The target was a lipocalin from Paracoccaceae.

Target sequence: MRRLGLLVLLAACTARPEPVAVTRDLSRPVYSIAGFDAARLSGDWVQVAGFGDCAGGRLQVGARVAYDLCLASGRAAGEAQATGVPGRFETQDGGLWVLWADADNRTLVIGAPDGRIGAVLNRGADISPDRLTAARDILSFNGYDVERLRAY

Starting minibinder sequence: SEEIIEKMAEIILDELSELIEKKPKNRKIVLELYFKLQHYLEQFEEFDEEEFIKLLKEVYEKIEKIKEEKNQ

The two are predicted to dock like this:
Amino acid sequence: MRRLGLLVLLAACTARPEPVAVTRDLSRPVYSIAGFDAARLSGDWVQVAGFGDCAGGRLQVGARVAYDLCLASGRAAGEAQATGVPGRFETQDGGLWVLWADADNRTLVIGAPDGRIGAVLNRGADISPDRLTAARDILSFNGYDVERLRAY
Amino acid sequence: SEEIIEKMAEIILDELSELIEKKPKNRKIVLELYFKLQHYLEQFEEFDEEEFIKLLKEVYEKIEKIKEEKNQ
């Protein structure tokens, strides 16, 4: 039995599985912001860009972090659970880390090492081109395939 | 102390975060510094304190040079 298992393993190495609905290079590290402050980031956030083929979603930051996002895997919603590391949350749909918040707390970039969640959030539906470019560059630096990033 | 160094690093990270938006021509180097420093903070107990202080000084000096450049 173990002799046949070895041959199967070699064949499996040549049969690539279908790509998971992730949009980043999983070999690259991801970093969250060091100074996460829920009070500064509280309120409603509109998803203005992402990797899904759906309408942009939203994020609510407060005593709880609630999401309803357009992801590469489709529309997904839930409540994010704090991990004990500021700015890092876990969800049933993947990690949800705050990668960047702009100086005026008007734009957020979120992602995570598993690459299942990747998004740009903004206080309103209209984001300046300069800030969207900065957010895109942050996602790219964190290994996301920003050629697939869509503005909503 | 460790607490002071971490606080200094947080201040420097806040300045880098502002420069990501405000200095688009320098964004590549600013992002490299920003996430390098984030990496050091995440693994702070695994790094030599003197080496970390040297990194903070180097980053601060680069921030000052970037601030002096025209935003064009």

All structures and binding outcomes described here were predicted in silico, and none was measured.

## Candidate 1: R27F

The replacement R27F, in the binder's second helix, was predicted to impair binding severely relative to the starting design, which served as the reference. R27 had rested against target A134 and D137 and formed a salt bridge with the aspartate. Phenylalanine has no charge to offer D137, a plausible reason for the loss, although the candidate could not be placed reliably on the target.

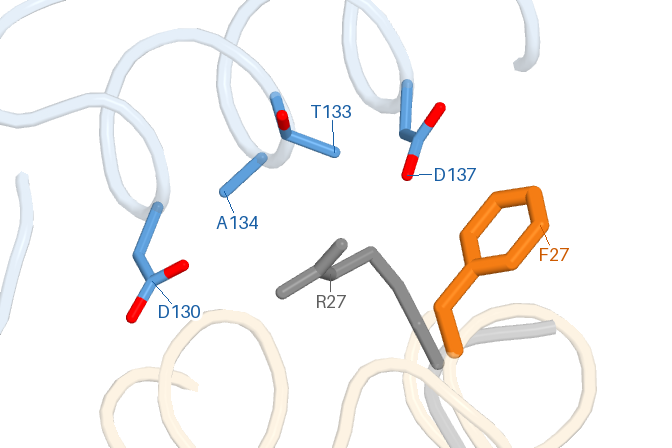
R27F beside target D130, T133, A134 and D137, with the old side chain in gray, the new one in orange and target residues in blue. Only one of the repeated predictions is pictured each time, with dashes for its possible hydrogen bonds; the text follows the consensus of the predictions, so the two can differ.

## Candidate 2: E51K

In the third helix, E51K was computed to be favorable and became part of the reference. Neither glutamate nor lysine made a lasting contact with the target, so the contacts did not explain the gain. The charge reversal may have acted through the binder's own fold or its overall electrostatics.

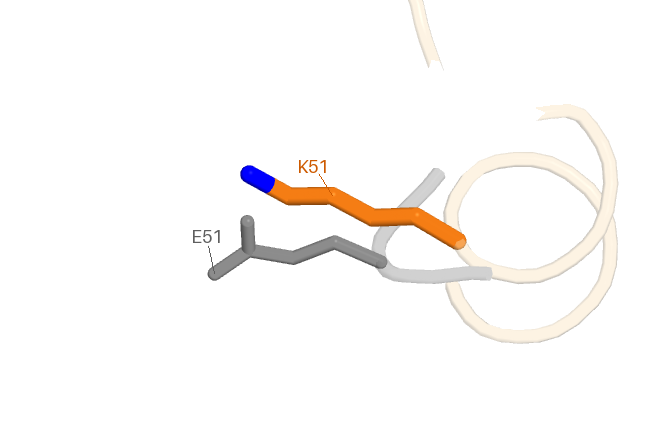
E51K on the binder, with no target residue near enough to be drawn.

## Candidate 3: R27L

R27L underperformed the reference in silico by a wide margin. Leucine's contacts remained unknown because the modelled complex was uncertain. With both an aromatic and an aliphatic substitute faring badly, the likely lesson was that hydrophobic bulk could not replace arginine's salt bridge to target D137.

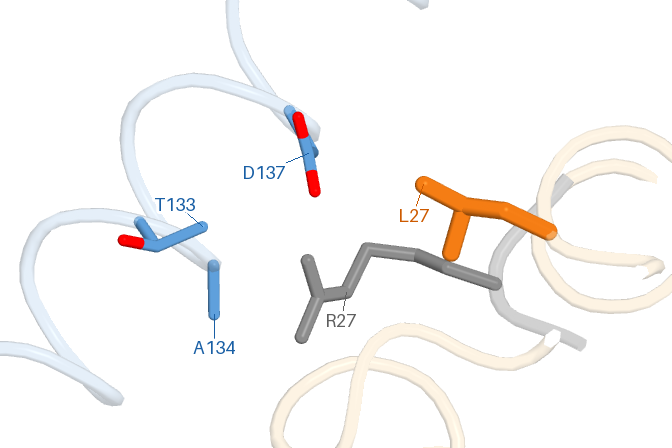
R27L with target T133, A134 and D137.

## Candidate 4: L31K

One turn further along the second helix, L31K was computed to be highly unfavorable. Leucine had lain against target D137 and F141, whereas the lysine candidate yielded no dependable binding geometry. Although a nearby aspartate might seem to invite lysine, the cost of burying a charge beside F141 probably outweighed any attraction.

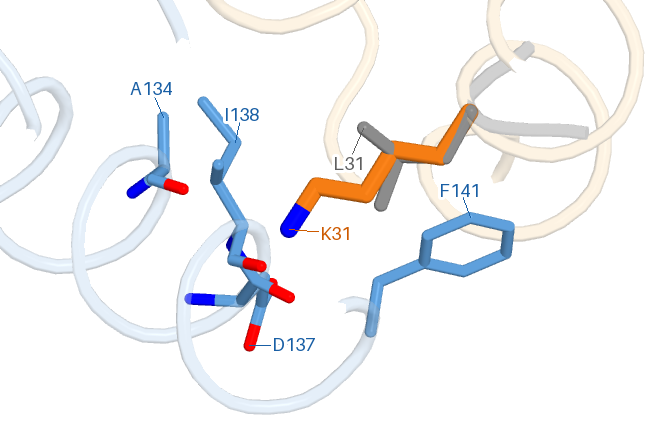
L31K superimposed on the earlier design's pose, with target A134, D137, I138 and F141.

## Candidate 5: L31A

The replacement L31A was predicted to impair binding. Alanine still touched target F141 but no longer reached D137, and a salt bridge gained between binder D14 and target R40 did not compensate. Together with the lysine result, this suggested that position 31 needed both nonpolar character and enough length to fill its space. Leucine stayed.

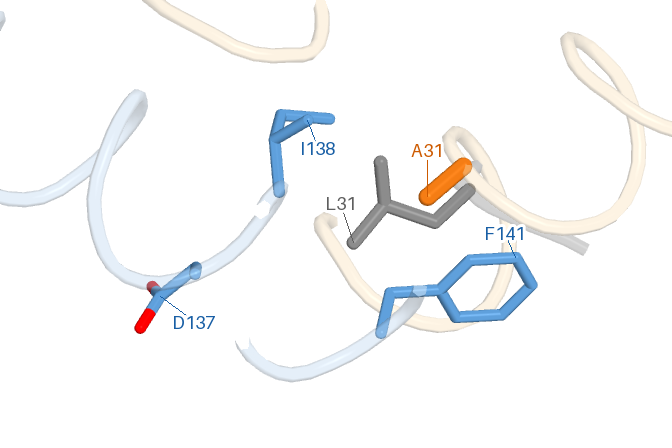
L31A next to target D137, I138 and F141.

## Candidate 6: F35V

With F35V, also in the second helix, the binder underperformed in silico. The phenylalanine had contacted target Y31, I138 and F141, and valine kept only Y31 and F141. Binder Y34 also lost its packing on target W100, and binder Q38 its hydrogen bond to the backbone of target A34. A large ring here seemed to help seat its neighbors too.

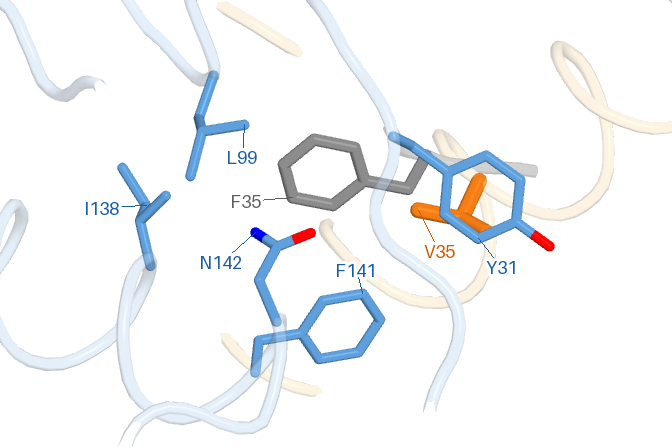
F35V among target Y31, L99, I138, F141 and N142.

## Candidate 7: E32L

E32L, in the second helix, was computed to be unfavorable. Glutamate had packed against target F141, while leucine only grazed it. Charged side chains can pack through their methylene groups, and glutamate's shape may have suited this spot better. Added hydrophobicity beside an aromatic ring was no guarantee of closer contact.

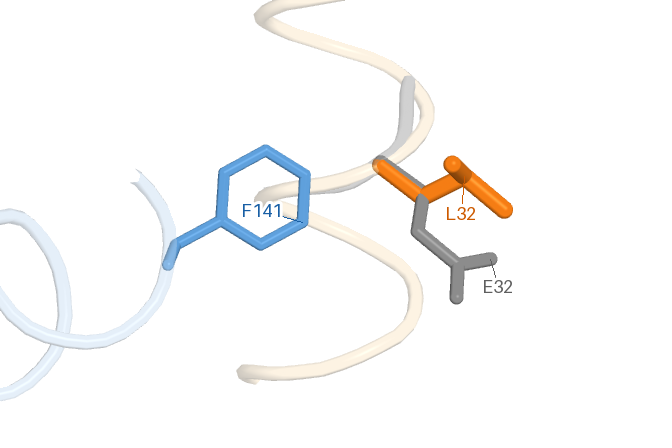
E32L and target F141, with the old binder superimposed on the new pose.

## Candidate 8: F35Y

F35Y was predicted to improve binding and joined E51K in the reference. The ring kept its contacts with target Y31 and F141 and exchanged I138 for L99. Tyrosine also formed hydrogen bonds to target N142 and the L99 backbone, so its hydroxyl probably paid off by finding polar partners beside a hydrophobic patch.

Elsewhere, binder Y34 gained contact with target I33. Binder H39 lost its packing on target Y31, and binder E42 its salt bridge to target R88, apparently at a tolerable cost.

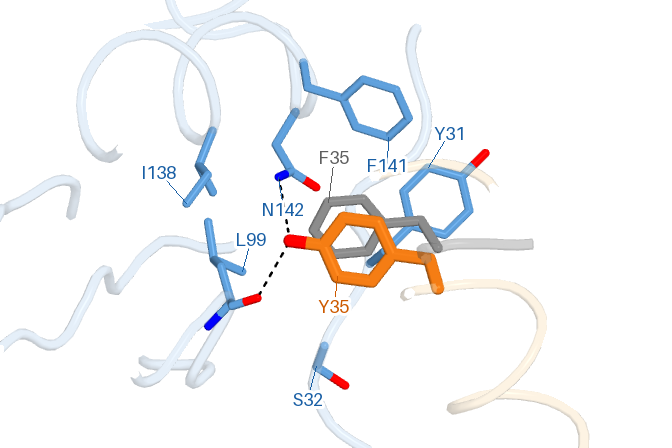
F35Y with target Y31, S32, L99, I138, F141 and N142.

## Candidate 9: Q38D

Further along the second helix, Q38D underperformed badly in silico. Glutamine had touched target I33 and A34 and hydrogen-bonded to the A34 backbone, but aspartate retained only the packing on A34. Being shorter and lacking an amide donor, it presumably could not reproduce that bond, and its charge may have been costly without a partner.

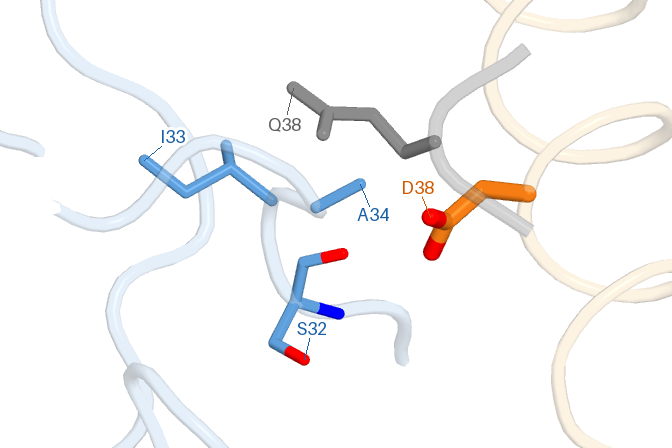
Q38D alongside target S32, I33 and A34.

## Candidate 10: Y35S

Y35S was computed to be strongly unfavorable. Serine kept contact with target F141 alone, giving up the packing on Y31 and L99 and the hydrogen bonds to L99 and N142. The surrounding interface rearranged as well: binder Y34 traded its packing on target I33 and W100 for a hydrogen bond to the A34 backbone, and binder S17 lost its bond to target A101. The contacts gained apparently could not replace a ring that both filled the space and positioned the hydroxyl.

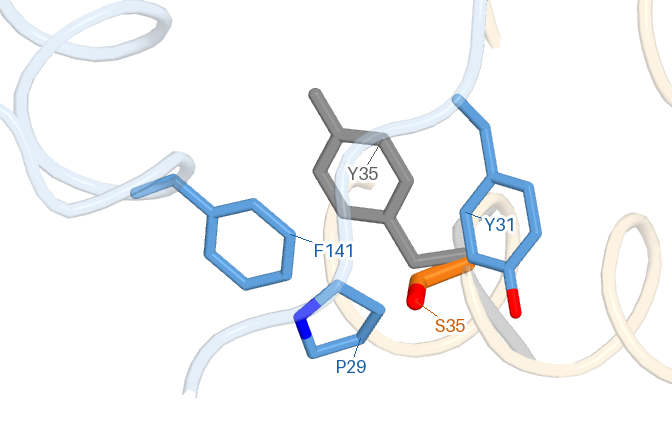
Y35S with target P29, Y31 and F141, the old binder overlaid on the new pose.

## Candidate 11: Y34L

At the adjacent position, Y34L was predicted to impair binding greatly. Tyrosine had lain against target I33 and W100, whereas leucine scarcely reached W100. Binder I20 also lost contact with target I138, and binder Y35 with target L99, though the salt bridge from binder E42 to target R88 returned. A flat ring seemed to fit this surface better than a branched side chain.

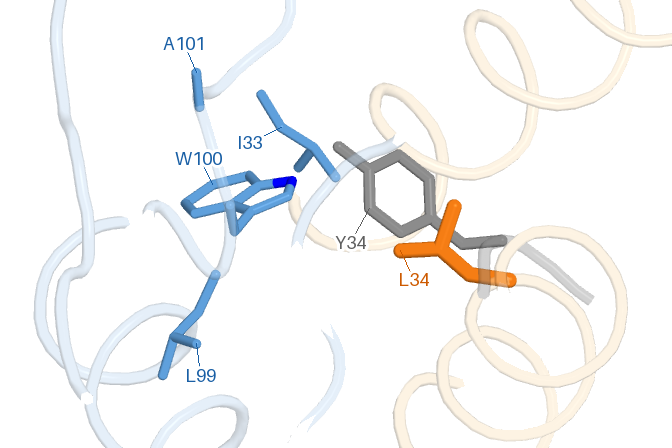
Y34L near target I33, L99, W100 and A101.

## Candidate 12: I20L

In the first helix, I20L underperformed the reference in silico. Both isomers contacted target W100 and I138, and binder R27 even added a contact with target T133. The contacts therefore left the decline unexplained, although moving the side chain's branch point may have subtly worsened the fit.

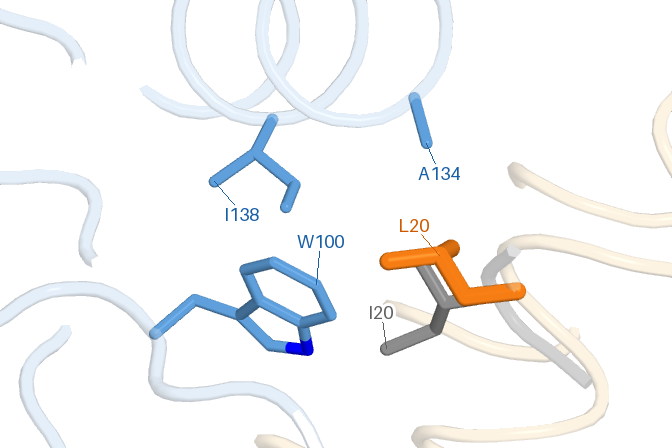
I20L beside target W100, A134 and I138.

## Candidate 13: E21V

E21V, at the next position in the first helix, outperformed the reference in silico and was carried forward. Glutamate had formed a salt bridge with target R131 but also sat close to the negatively charged D102. Valine gave up the bridge, kept contact with R131 and added packing on target W100 and D130. Relief of charge repulsion, better packing or both could have outweighed the lost ion pair.

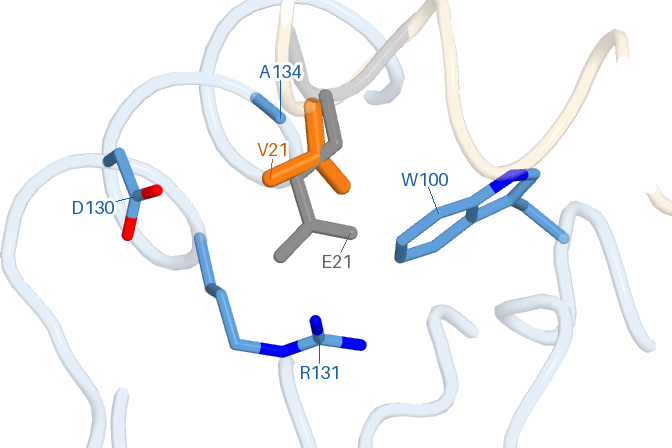
E21V with target W100, D130, R131 and A134.

## Candidate 14: Y34W

The replacement Y34W was computed to be very unfavorable. Tryptophan preserved the contacts with target I33 and W100 and added L99, while binder S17 lost its packing on target D102. These modest changes hardly accounted for so large a decline. Given the leucine result, one reading was that the site required a ring but was crowded by the larger indole.

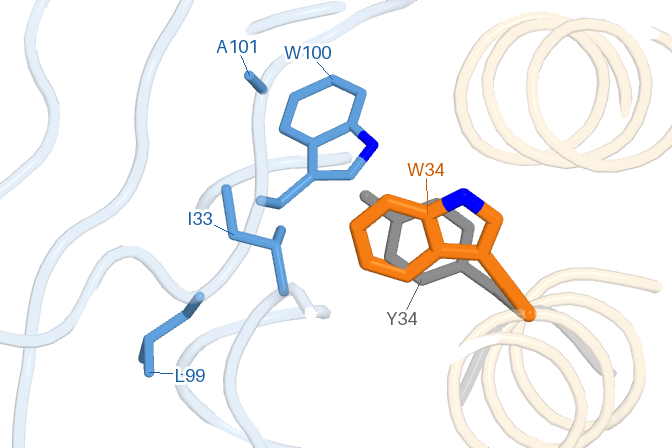
Y34W among target I33, L99, W100 and A101.

## Candidate 15: S17I

S17I, in the first helix, was predicted to impair binding sharply. Isoleucine touched target D102 and A103 as serine had, but could not make serine's hydrogen bonds to W100 and the A101 backbone. The salt bridge between binder D14 and target R40, present in the reference by then, also disappeared. The position appeared to call for a small side chain bearing a hydroxyl.

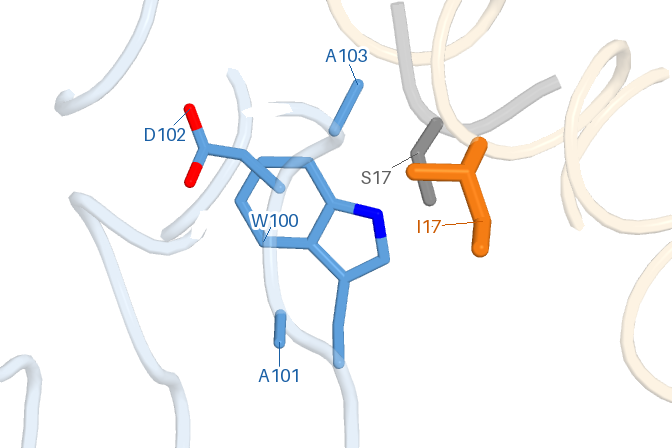
S17I next to target W100, A101, D102 and A103.

## Candidate 16: Y34F

Y34F was computed to be roughly neutral, and the reference kept its tyrosine. Phenylalanine made the same contacts with target I33 and W100. Considered alongside leucine and tryptophan, this implied that the size and shape of the ring mattered at position 34, while the hydroxyl contributed little, in contrast to position 35.

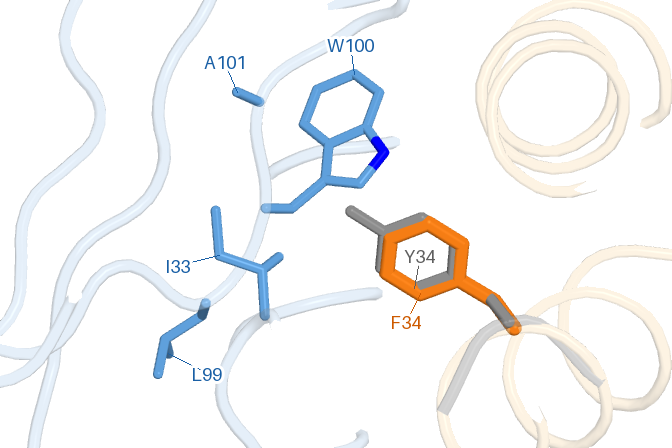
Y34F with target I33, L99, W100 and A101.

## The final design and what the predictions favored

The best design was candidate 13, which combined E51K, F35Y and E21V. It far outperformed the starting design in silico, and its interface was predicted with confidence.

Final sequence: SEEIIEKMAEIILDELSELIVKKPKNRKIVLELYYKLQHYLEQFEEFDEEKFIKLLKEVYEKIEKIKEEKNQ

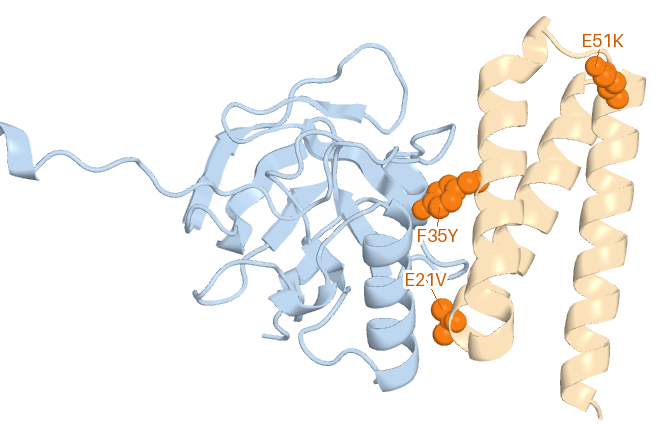
The whole final complex, with the target in pale blue, the binder in pale orange and the side chains changed by E21V, F35Y and E51K as orange spheres.

The predictions favored a binder whose first two helices covered the target's hydrophobic surface around I33, W100, I138 and F141, supported by well-placed polar contacts. On the first helix, this meant serine at 17 to hydrogen-bond with target W100 and A101, isoleucine at 20, and valine in preference to glutamate at 21, near target D102.

On the second helix, they favored arginine at 27 to pair with target D137, leucine at 31 and glutamate at 32 against target F141, and glutamine at 38 to reach the backbone of target A34. Position 34 did best with a single aromatic ring, either tyrosine or phenylalanine, and position 35 with tyrosine, which supplied both packing and hydrogen bonds. Lysine was preferred at 51, though it had no stable partner on the target.

The changes to avoid, according to the predictions, were hydrophobic replacements at binder positions 17, 27 and 32, a positive charge at 31, a short acid at 38, smaller side chains at 31 and 35, leucine at 20, and an aliphatic or oversized side chain at 34.